# An antibody Fv against a Stenotrophomonas helix-turn-helix protein

The chemical problem at this site was its mixed character. On the target, a helix-turn-helix domain-containing protein from Stenotrophomonas, acidic side chains lay close to leucines, a phenylalanine and a proline, while the loops between helices exposed backbone groups. A binder had to cover the greasy parts without leaving the polar ones buried and unpaired. All structures and binding effects described here were computed, and none was measured.

Target sequence: MLTEFGKALRKLRIDFSLTLGGLGELLGVSAAFLSAVETGRKPVPSNLLAKLQSQLPIGQETLRSLEVAAAKQMNEVVVGLGSQRNDRARELAVAFARRFDTMDAEEVEKMFAQLDKLK

Starting Fv: VH: EVQLVQSGAEVKKPGSSVKVSCKASGGSLKRSAISWVRQAPGQGLEWMGGILPIEDITNYAQKFQGRVTITADESTSTAYMELSSLRSEDTAVYYCARMYYGSSPTYHLFFSWGQGTLVTVSS VL: NFMLTQPHSVSESPGKTVTISCTRSSGSIGNRDVYWYQQRPGSAPTTVIYRDNERPSGVPDRFSGSIDSSSNSASLTISGLKTEDEADYYCQSHERGLFNMVFGGGTKLTVL

In silico complex, binder last:
Amino acid sequence: MLTEFGKALRKLRIDFSLTLGGLGELLGVSAAFLSAVETGRKPVPSNLLAKLQSQLPIGQETLRSLEVAAAKQMNEVVVGLGSQRNDRARELAVAFARRFDTMDAEEVEKMFAQLDKLK
Amino acid sequence: EVQLVQSGAEVKKPGSSVKVSCKASGGSLKRSAISWVRQAPGQGLEWMGGILPIEDITNYAQKFQGRVTITADESTSTAYMELSSLRSEDTAVYYCARMYYGSSPTYHLFFSWGQGTLVTVSS
Amino acid sequence: NFMLTQPHSVSESPGKTVTISCTRSSGSIGNRDVYWYQQRPGSAPTTVIYRDNERPSGVPDRFSGSIDSSSNSASLTISGLKTEDEADYYCQSHERGLFNMVFGGGTKLTVL
């Protein structure tokens, strides 16, 4: 009954000796909400991974695996523009958001290739 | 900035017990992970055990299992480590270390250390 | 269960750069955050690096941390060495739980 992300999150909280209630307190959500995320009844909130990283000493490899699993269970990803001082970059984010839901698989792979070049 | 203030140095006889306190100023122990670490003269840092008050969970290094008891009193923001059946090899400086996990510009996901408590076990 | 291995000692001249390694025996170094502590004689440890490469407020930017997945190690790099940097340095990670600390054996840095 657990999603891919749900399995990863459960392993993580057990690894840190946290119950759903304890993890919920760290993340500012209820145990019931986290249970729903683990079972796929709720999407992964866009800020959950950032909160996990800020509240638990998870390493970068663990964080990356969680991001991959979470992407399959997210309704949105939020790009914060407050720290971005480049107006063209802010324009790019908005243009990308408008185009994203119409991108086909070929366009997605081209974007991954471009992101890989940036390193 | 959170400060951890430990109890004063102690001189103990073999076979007795010591209880070291660690008071956290400026915060609740509820959102803290507390570890106890000792350092014998000229030696490295050795983890003894810890407590996670939010889950009411303790765990001890195998070496100290059965001799160490770690507790926390949230009303006084004080953690305790008691080591029994003392031997001369237990002569060390004992540190508490605290990681606070709450959202704040002044709190970060790293351990802050108490000043240390010298425990001397001599016959 | 894993060990963290550090060199016993390193030395370098003022103004130069030193790197202290911390190698994990099993499991990936990248699975948990790595911490670095500085301990001067007679003093408690203080955190100089957390979350692999972050510095607490007040730690000079000449202290930096890094992770190398290929060698399964973390490194503390201190540039522009000063005599005040002479201390013992420990790496630390977590095995299980938030308070289960695993320490490296420590490295004595001599600045001469």

Residues are numbered sequentially along each chain, with no antibody numbering scheme, and binder residues are marked VH or VL. Each design was made from the current lead and compared with it.

## CDR-H3 and the CDR1 loops

VH G102->V, in CDR-H3, was predicted to bind worse than the starting design, which remained the lead. The glycine had only grazed target Q55, and the valine variant could not be placed reliably on the target. So faint a contact explains little, though a branched side chain may have crowded the loop or restricted a backbone shape that glycine allowed.

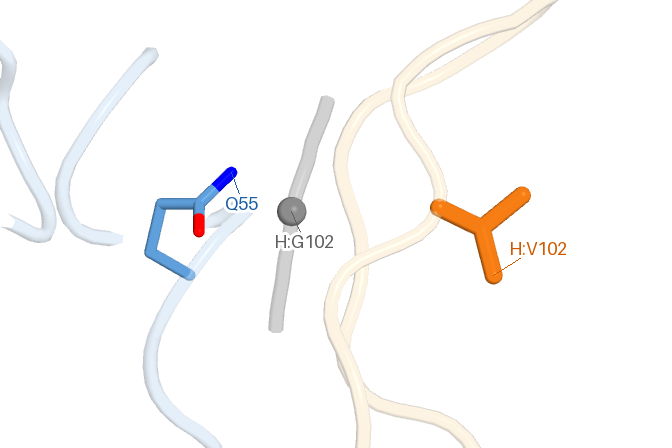
VH G102->V near target Q55, with the variant laid onto the earlier pose, the old side chain in gray, the new one in orange and the target in blue. The close-ups each come from a single predicted structure, whose polar contacts are dashed; the text counts only contacts that most of the models share.

VL N31->S, in CDR-L1, came out ahead in the prediction and became the current lead. Asparagine and serine made the same hydrogen bonds through their backbone, to the backbone of target G59 and to target T62. The contacts therefore did not explain the gain. Possibly the smaller polar side chain fitted more easily where the two main chains met.

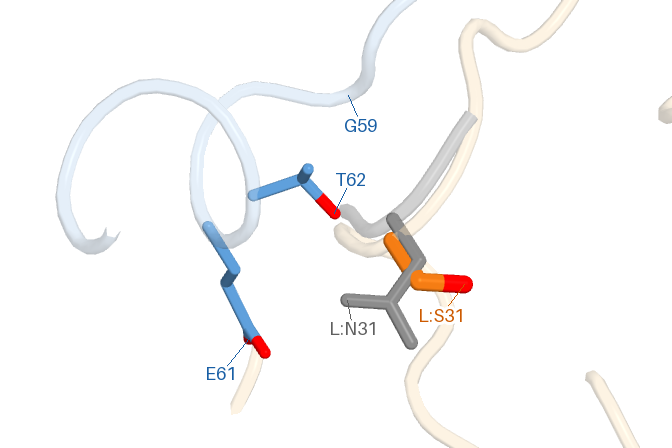
VL N31->S beside target G59, E61 and T62.

VH K30->S, in CDR-H1, left predicted binding about the same and was not kept. The lysine had formed a salt bridge with target E25, whereas serine had no lasting contact. An exposed ion pair can be worth little, because water already solvates both charges well, and that may have been the case here.

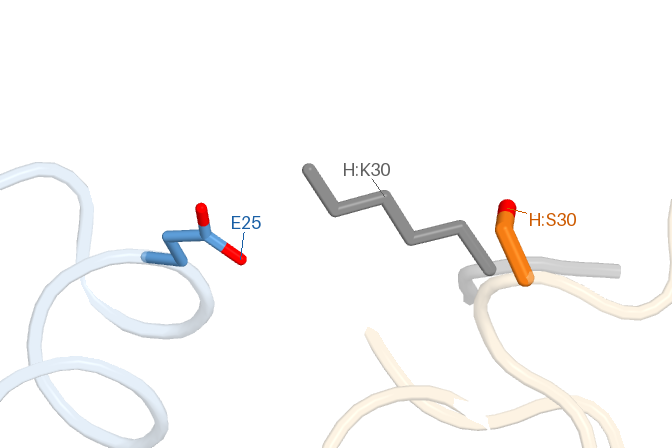
VH K30->S shown with target E25.

VL S31->I underperformed in silico, so serine stayed. In place of the backbone hydrogen bonds to target G59 and T62, there was no dependable complex to inspect. Isoleucine has the same backbone groups, but its side chain is branched and nonpolar. Serine ranked above both asparagine and isoleucine, which suggested that this close approach suited a small polar residue.

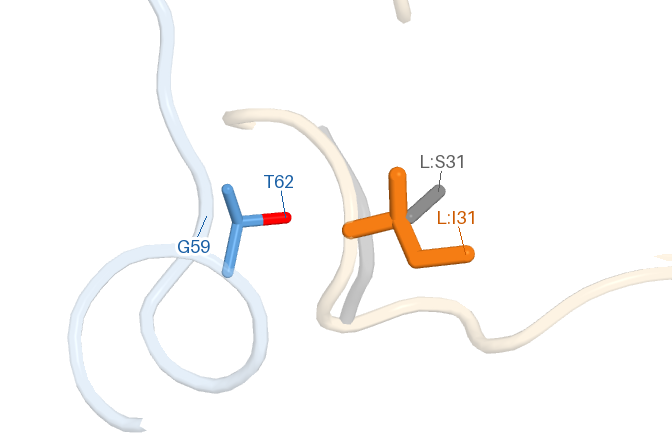
VL S31->I next to target G59 and T62.

## The VL loops around target F16 and P57

With VL G97->Y, in CDR-L3, the design came out far behind in the prediction and was dropped. The glycine had made a main-chain hydrogen bond with the backbone of target D15, and the tyrosine variant had no trustworthy binding mode. Such a bond brings two chains very close, which probably left no room for an aromatic ring. The turn may also have needed glycine's flexibility.

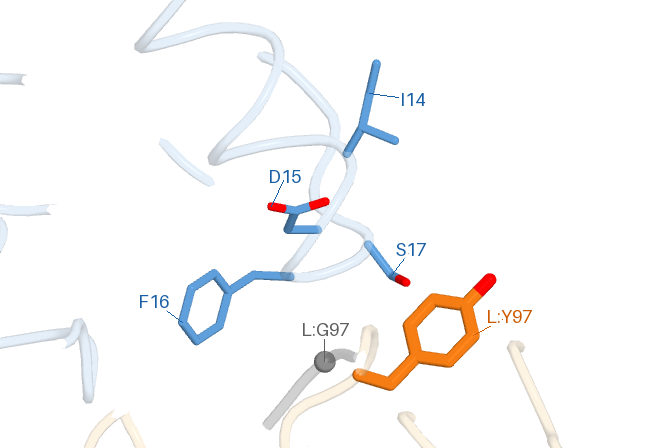
VL G97->Y alongside target I14, D15, F16 and S17.

VL R32->K, in CDR-L1, was predicted to impair binding severely, and the lead kept its arginine. That side chain lay against target F16 in the current lead, while the lysine variant's placement was uncertain. Both residues are positive, so charge alone was evidently not enough. Arginine's flat guanidinium group can cover an aromatic ring more broadly than lysine's compact amine, a plausible reason for the difference.

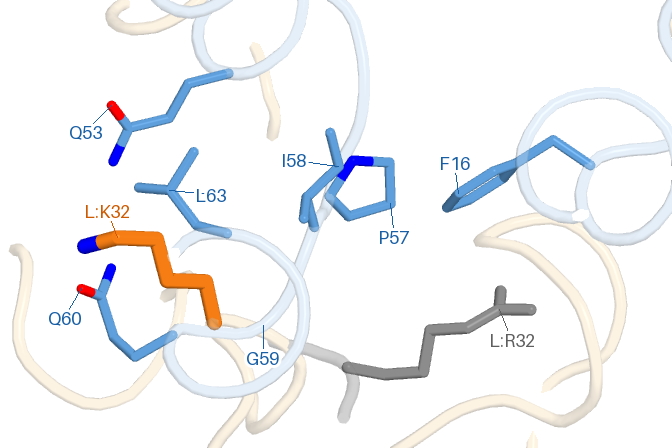
VL R32->K laid onto the earlier pose, among target residues including F16, P57, I58 and G59.

By the model, VL R51->N in CDR-L2 made the Fv far less likely to bind, and it was not carried forward. Arginine had rested against target Q53 and hydrogen bonded to its backbone. No convincing complex emerged with asparagine, which can also donate hydrogen bonds but was probably too short to reach that carbonyl.

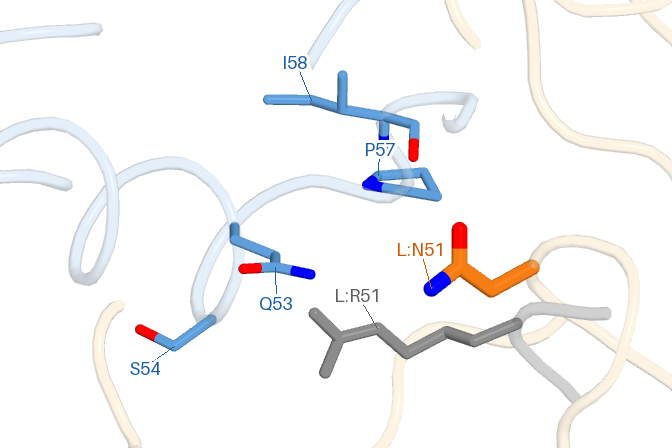
VL R51->N with target Q53, S54, P57 and I58.

VL D33->F, in CDR-L1, underperformed by a wide margin in silico and was set aside. Aspartate had sat against target P57, with a hydrogen bond between their backbones. Aromatic rings often pair well with proline, yet this variant settled into no reliable pose. The ring may have been too bulky for a spot where the chains already touched.

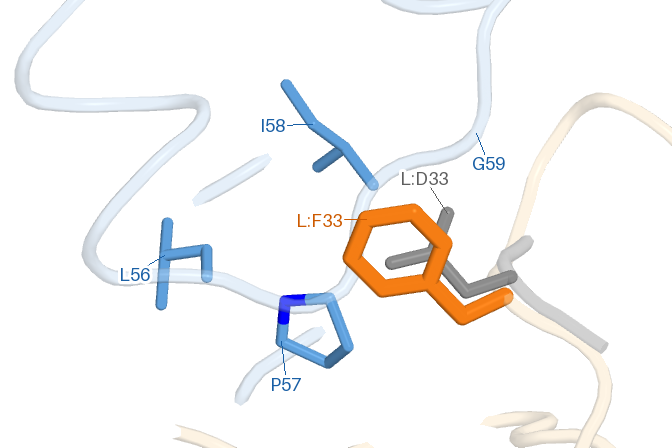
VL D33->F by the target loop of L56, P57, I58 and G59.

## Around target T19 and E25, and across to the VL side

VH K30->R was predicted to improve binding and joined VL N31->S in the current lead. Arginine formed a salt bridge with target E25, just as lysine had, so the type of contact did not account for the gain. Its longer reach and ability to meet a carboxylate with paired hydrogen bonds may have given a better bridge. That would also fit lysine having offered no clear advantage over serine.

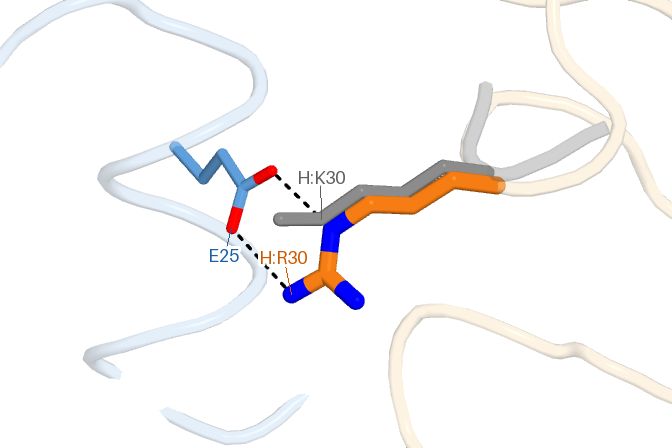
VH K30->R facing target E25.

VH E55->T, in CDR-H2, was predicted to bind far worse and was discarded. Glutamate had nestled against target L18 and T19, hydrogen bonding to T19 itself and to the backbone of target T19 and G22. The threonine variant could not be positioned with confidence. Backbone NH groups near the start of a helix are good partners for a carboxylate, and a short, neutral threonine probably could not fill that role.

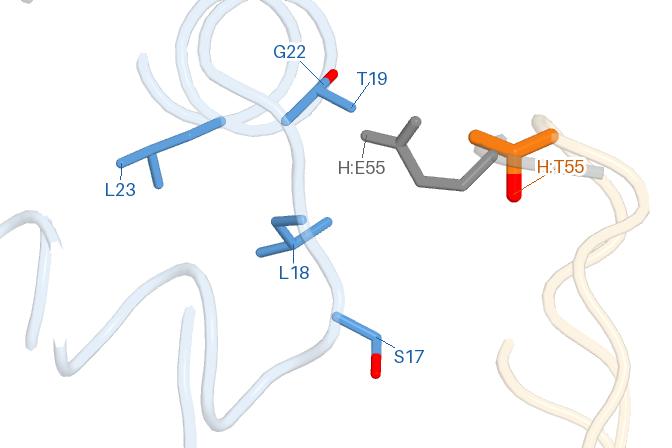
VH E55->T laid onto the earlier pose, with target S17, L18, T19, G22 and L23.

VL R51->E came out behind in the prediction, leaving the lead unchanged. Arginine's packing and backbone hydrogen bond at target Q53 disappeared, and glutamate found no stable partner. Elsewhere, VH R30 gained packing against target E25, which did not make up the loss. A carboxylate cannot donate a hydrogen bond to a carbonyl, so this result and the asparagine one both pointed to a need for a long donor.

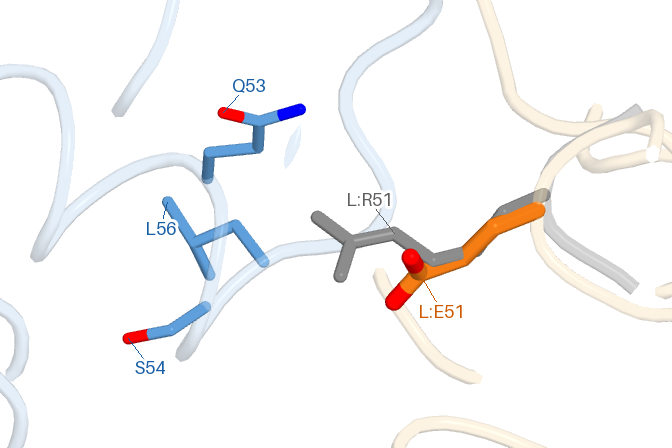
VL R51->E near target Q53, S54 and L56.

VH E55->S heavily underperformed the current lead in silico and was not kept. Serine hydrogen bonded to the backbone of target S17, and the backbone of VH S103 picked up a bond to target Q55. However, glutamate's network with target L18, T19 and G22 was gone. Hydrogen bonds in other places were apparently a poor substitute for a charged group seated at the start of that helix.

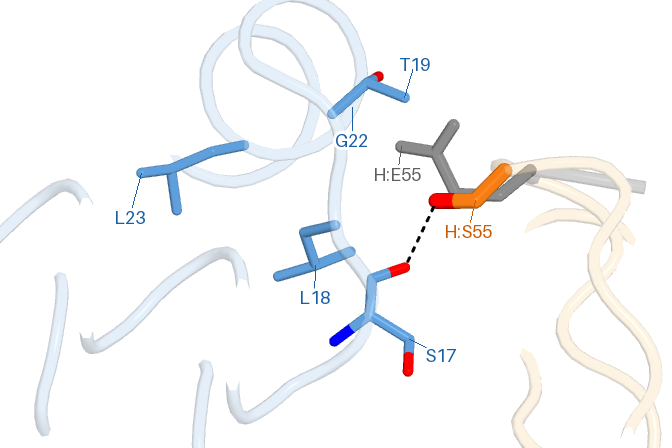
VH E55->S beside target S17, L18, T19, G22 and L23.

VH I54->T, in CDR-H2, came out roughly level in the prediction, and the lead retained isoleucine. Its hydrophobic contact with target E25 and L26 was lost, with no steady replacement from threonine. Neighbouring VH E55 also lost its packing and hydrogen bonds at target T19, while the backbones of VH G102 and VH S103 gained hydrogen bonds with target Q55. These shifts may have offset each other. They also suggested that the value of VH E55 did not rest on target T19 alone.

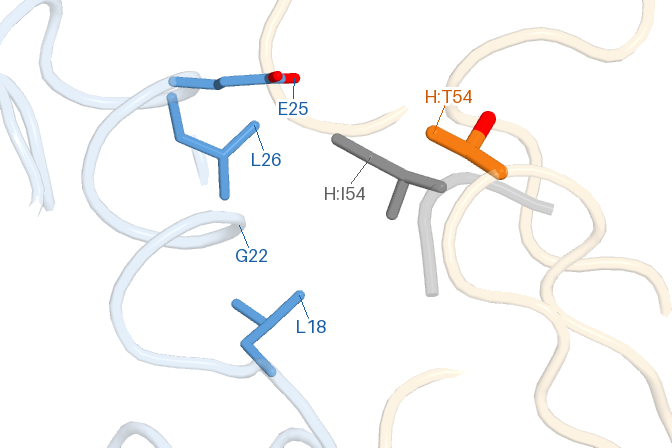
VH I54->T with target L18, G22, E25 and L26.

VL R32->K, now made on the lead carrying VH R30, was predicted to bind far worse and was dropped again. Arginine had still been lying against target F16, and lysine once more gave no credible complex. The repeat supported the inference that the shape of the guanidinium group mattered here.

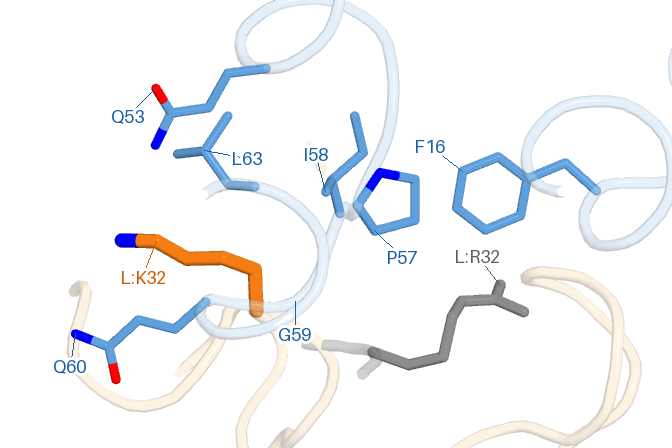
VL R32->K overlaid on the preceding lead's pose, near target residues including F16, Q53, P57 and Q60.

VH E55->G left the Fv much less likely to bind, by the model, so glutamate stayed. Glycine merely brushed target S17 and L18 and made none of glutamate's hydrogen bonds. The light chain's contacts changed too: VL R96 lost its packing with target D15, and VL L98 lost target L56 and P57, although VL R32 gained a hydrogen bond to the target D15 backbone. With threonine, serine and glycine all far behind, glutamate looked like an anchor that helped position the whole Fv.

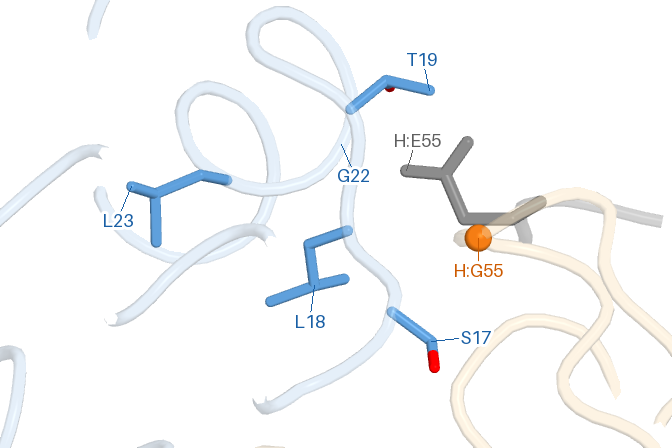
VH E55->G shown against target S17, L18, T19, G22 and L23.

## CDR-H3 between target L26 and Q55

VH Y101->L outperformed the current lead by a large margin in silico and was carried forward. Both tyrosine and leucine made contact with target L26. Meanwhile, VL S31 lost its backbone hydrogen bond to target T62, and VL L98 lost its contact with target L56, so the contacts did not explain the gain. Leucine may have fitted more snugly against the target's leucine, with no rigid ring or hydroxyl to accommodate.

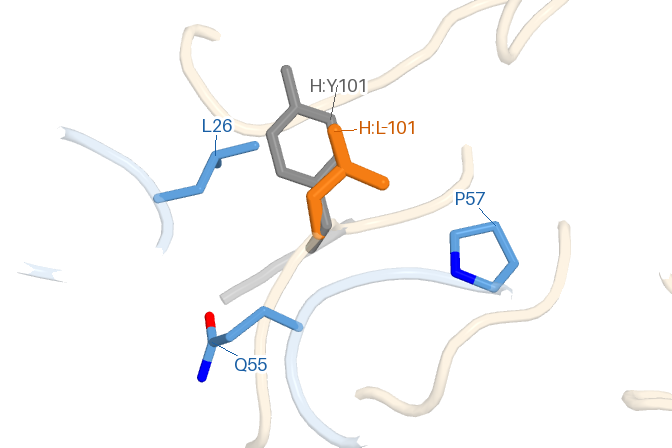
VH Y101->L amid target L26, Q55 and P57.

VH S103->Q made no appreciable difference to predicted binding and was not adopted. Serine had hydrogen bonded to target Q55, whereas glutamine only skimmed target L26, L27, G28 and Q55. Either that hydrogen bond contributed little or the light contacts made up for it.

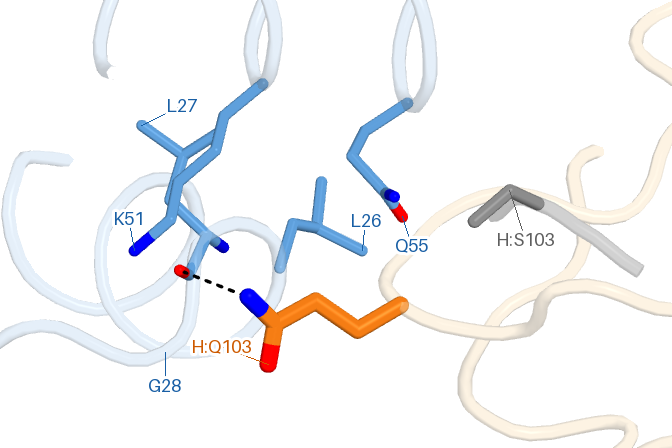
VH S103->Q with the old binder laid onto the new pose, near target L26, L27, G28, K51 and Q55.

## What this target wants from a binder

The best design was VL N31->S + VH K30->R + VH Y101->L. It was predicted to bind far better than the start, and its interface was modelled with confidence.

Final Fv: VH: EVQLVQSGAEVKKPGSSVKVSCKASGGSLRRSAISWVRQAPGQGLEWMGGILPIEDITNYAQKFQGRVTITADESTSTAYMELSSLRSEDTAVYYCARMYLGSSPTYHLFFSWGQGTLVTVSS VL: NFMLTQPHSVSESPGKTVTISCTRSSGSIGSRDVYWYQQRPGSAPTTVIYRDNERPSGVPDRFSGSIDSSSNSASLTISGLKTEDEADYYCQSHERGLFNMVFGGGTKLTVL

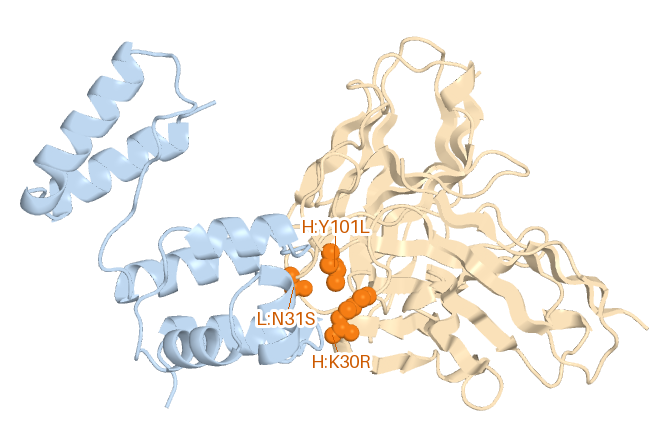
The whole final complex, with the target in pale blue, the binder in pale orange and the side chains that differ from the start as orange spheres.

The predictions favored long, charged side chains at three anchors: glutamate at VH 55 for the stretch from target L18 to G22, arginine at VL 32 against target F16, and arginine at VL 51 reaching the target Q53 backbone. They also favored leucine over tyrosine at VH 101 against target L26, and arginine at VH 30 opposite target E25. VH M99, VH L109 and VL L98 supplied hydrophobic cover around target P57, though none of them was varied.

Where the loops approached the target closely, the model preferred compact residues: serine at VL 31, aspartate at VL 33, and glycine at VL 97 and VH 102. VH 54 and VH 103 each tolerated the one alternative tried. The predictions argued against adding bulk at the compact positions and against shortening the anchors, even by a swap as mild as arginine to lysine at VL 32.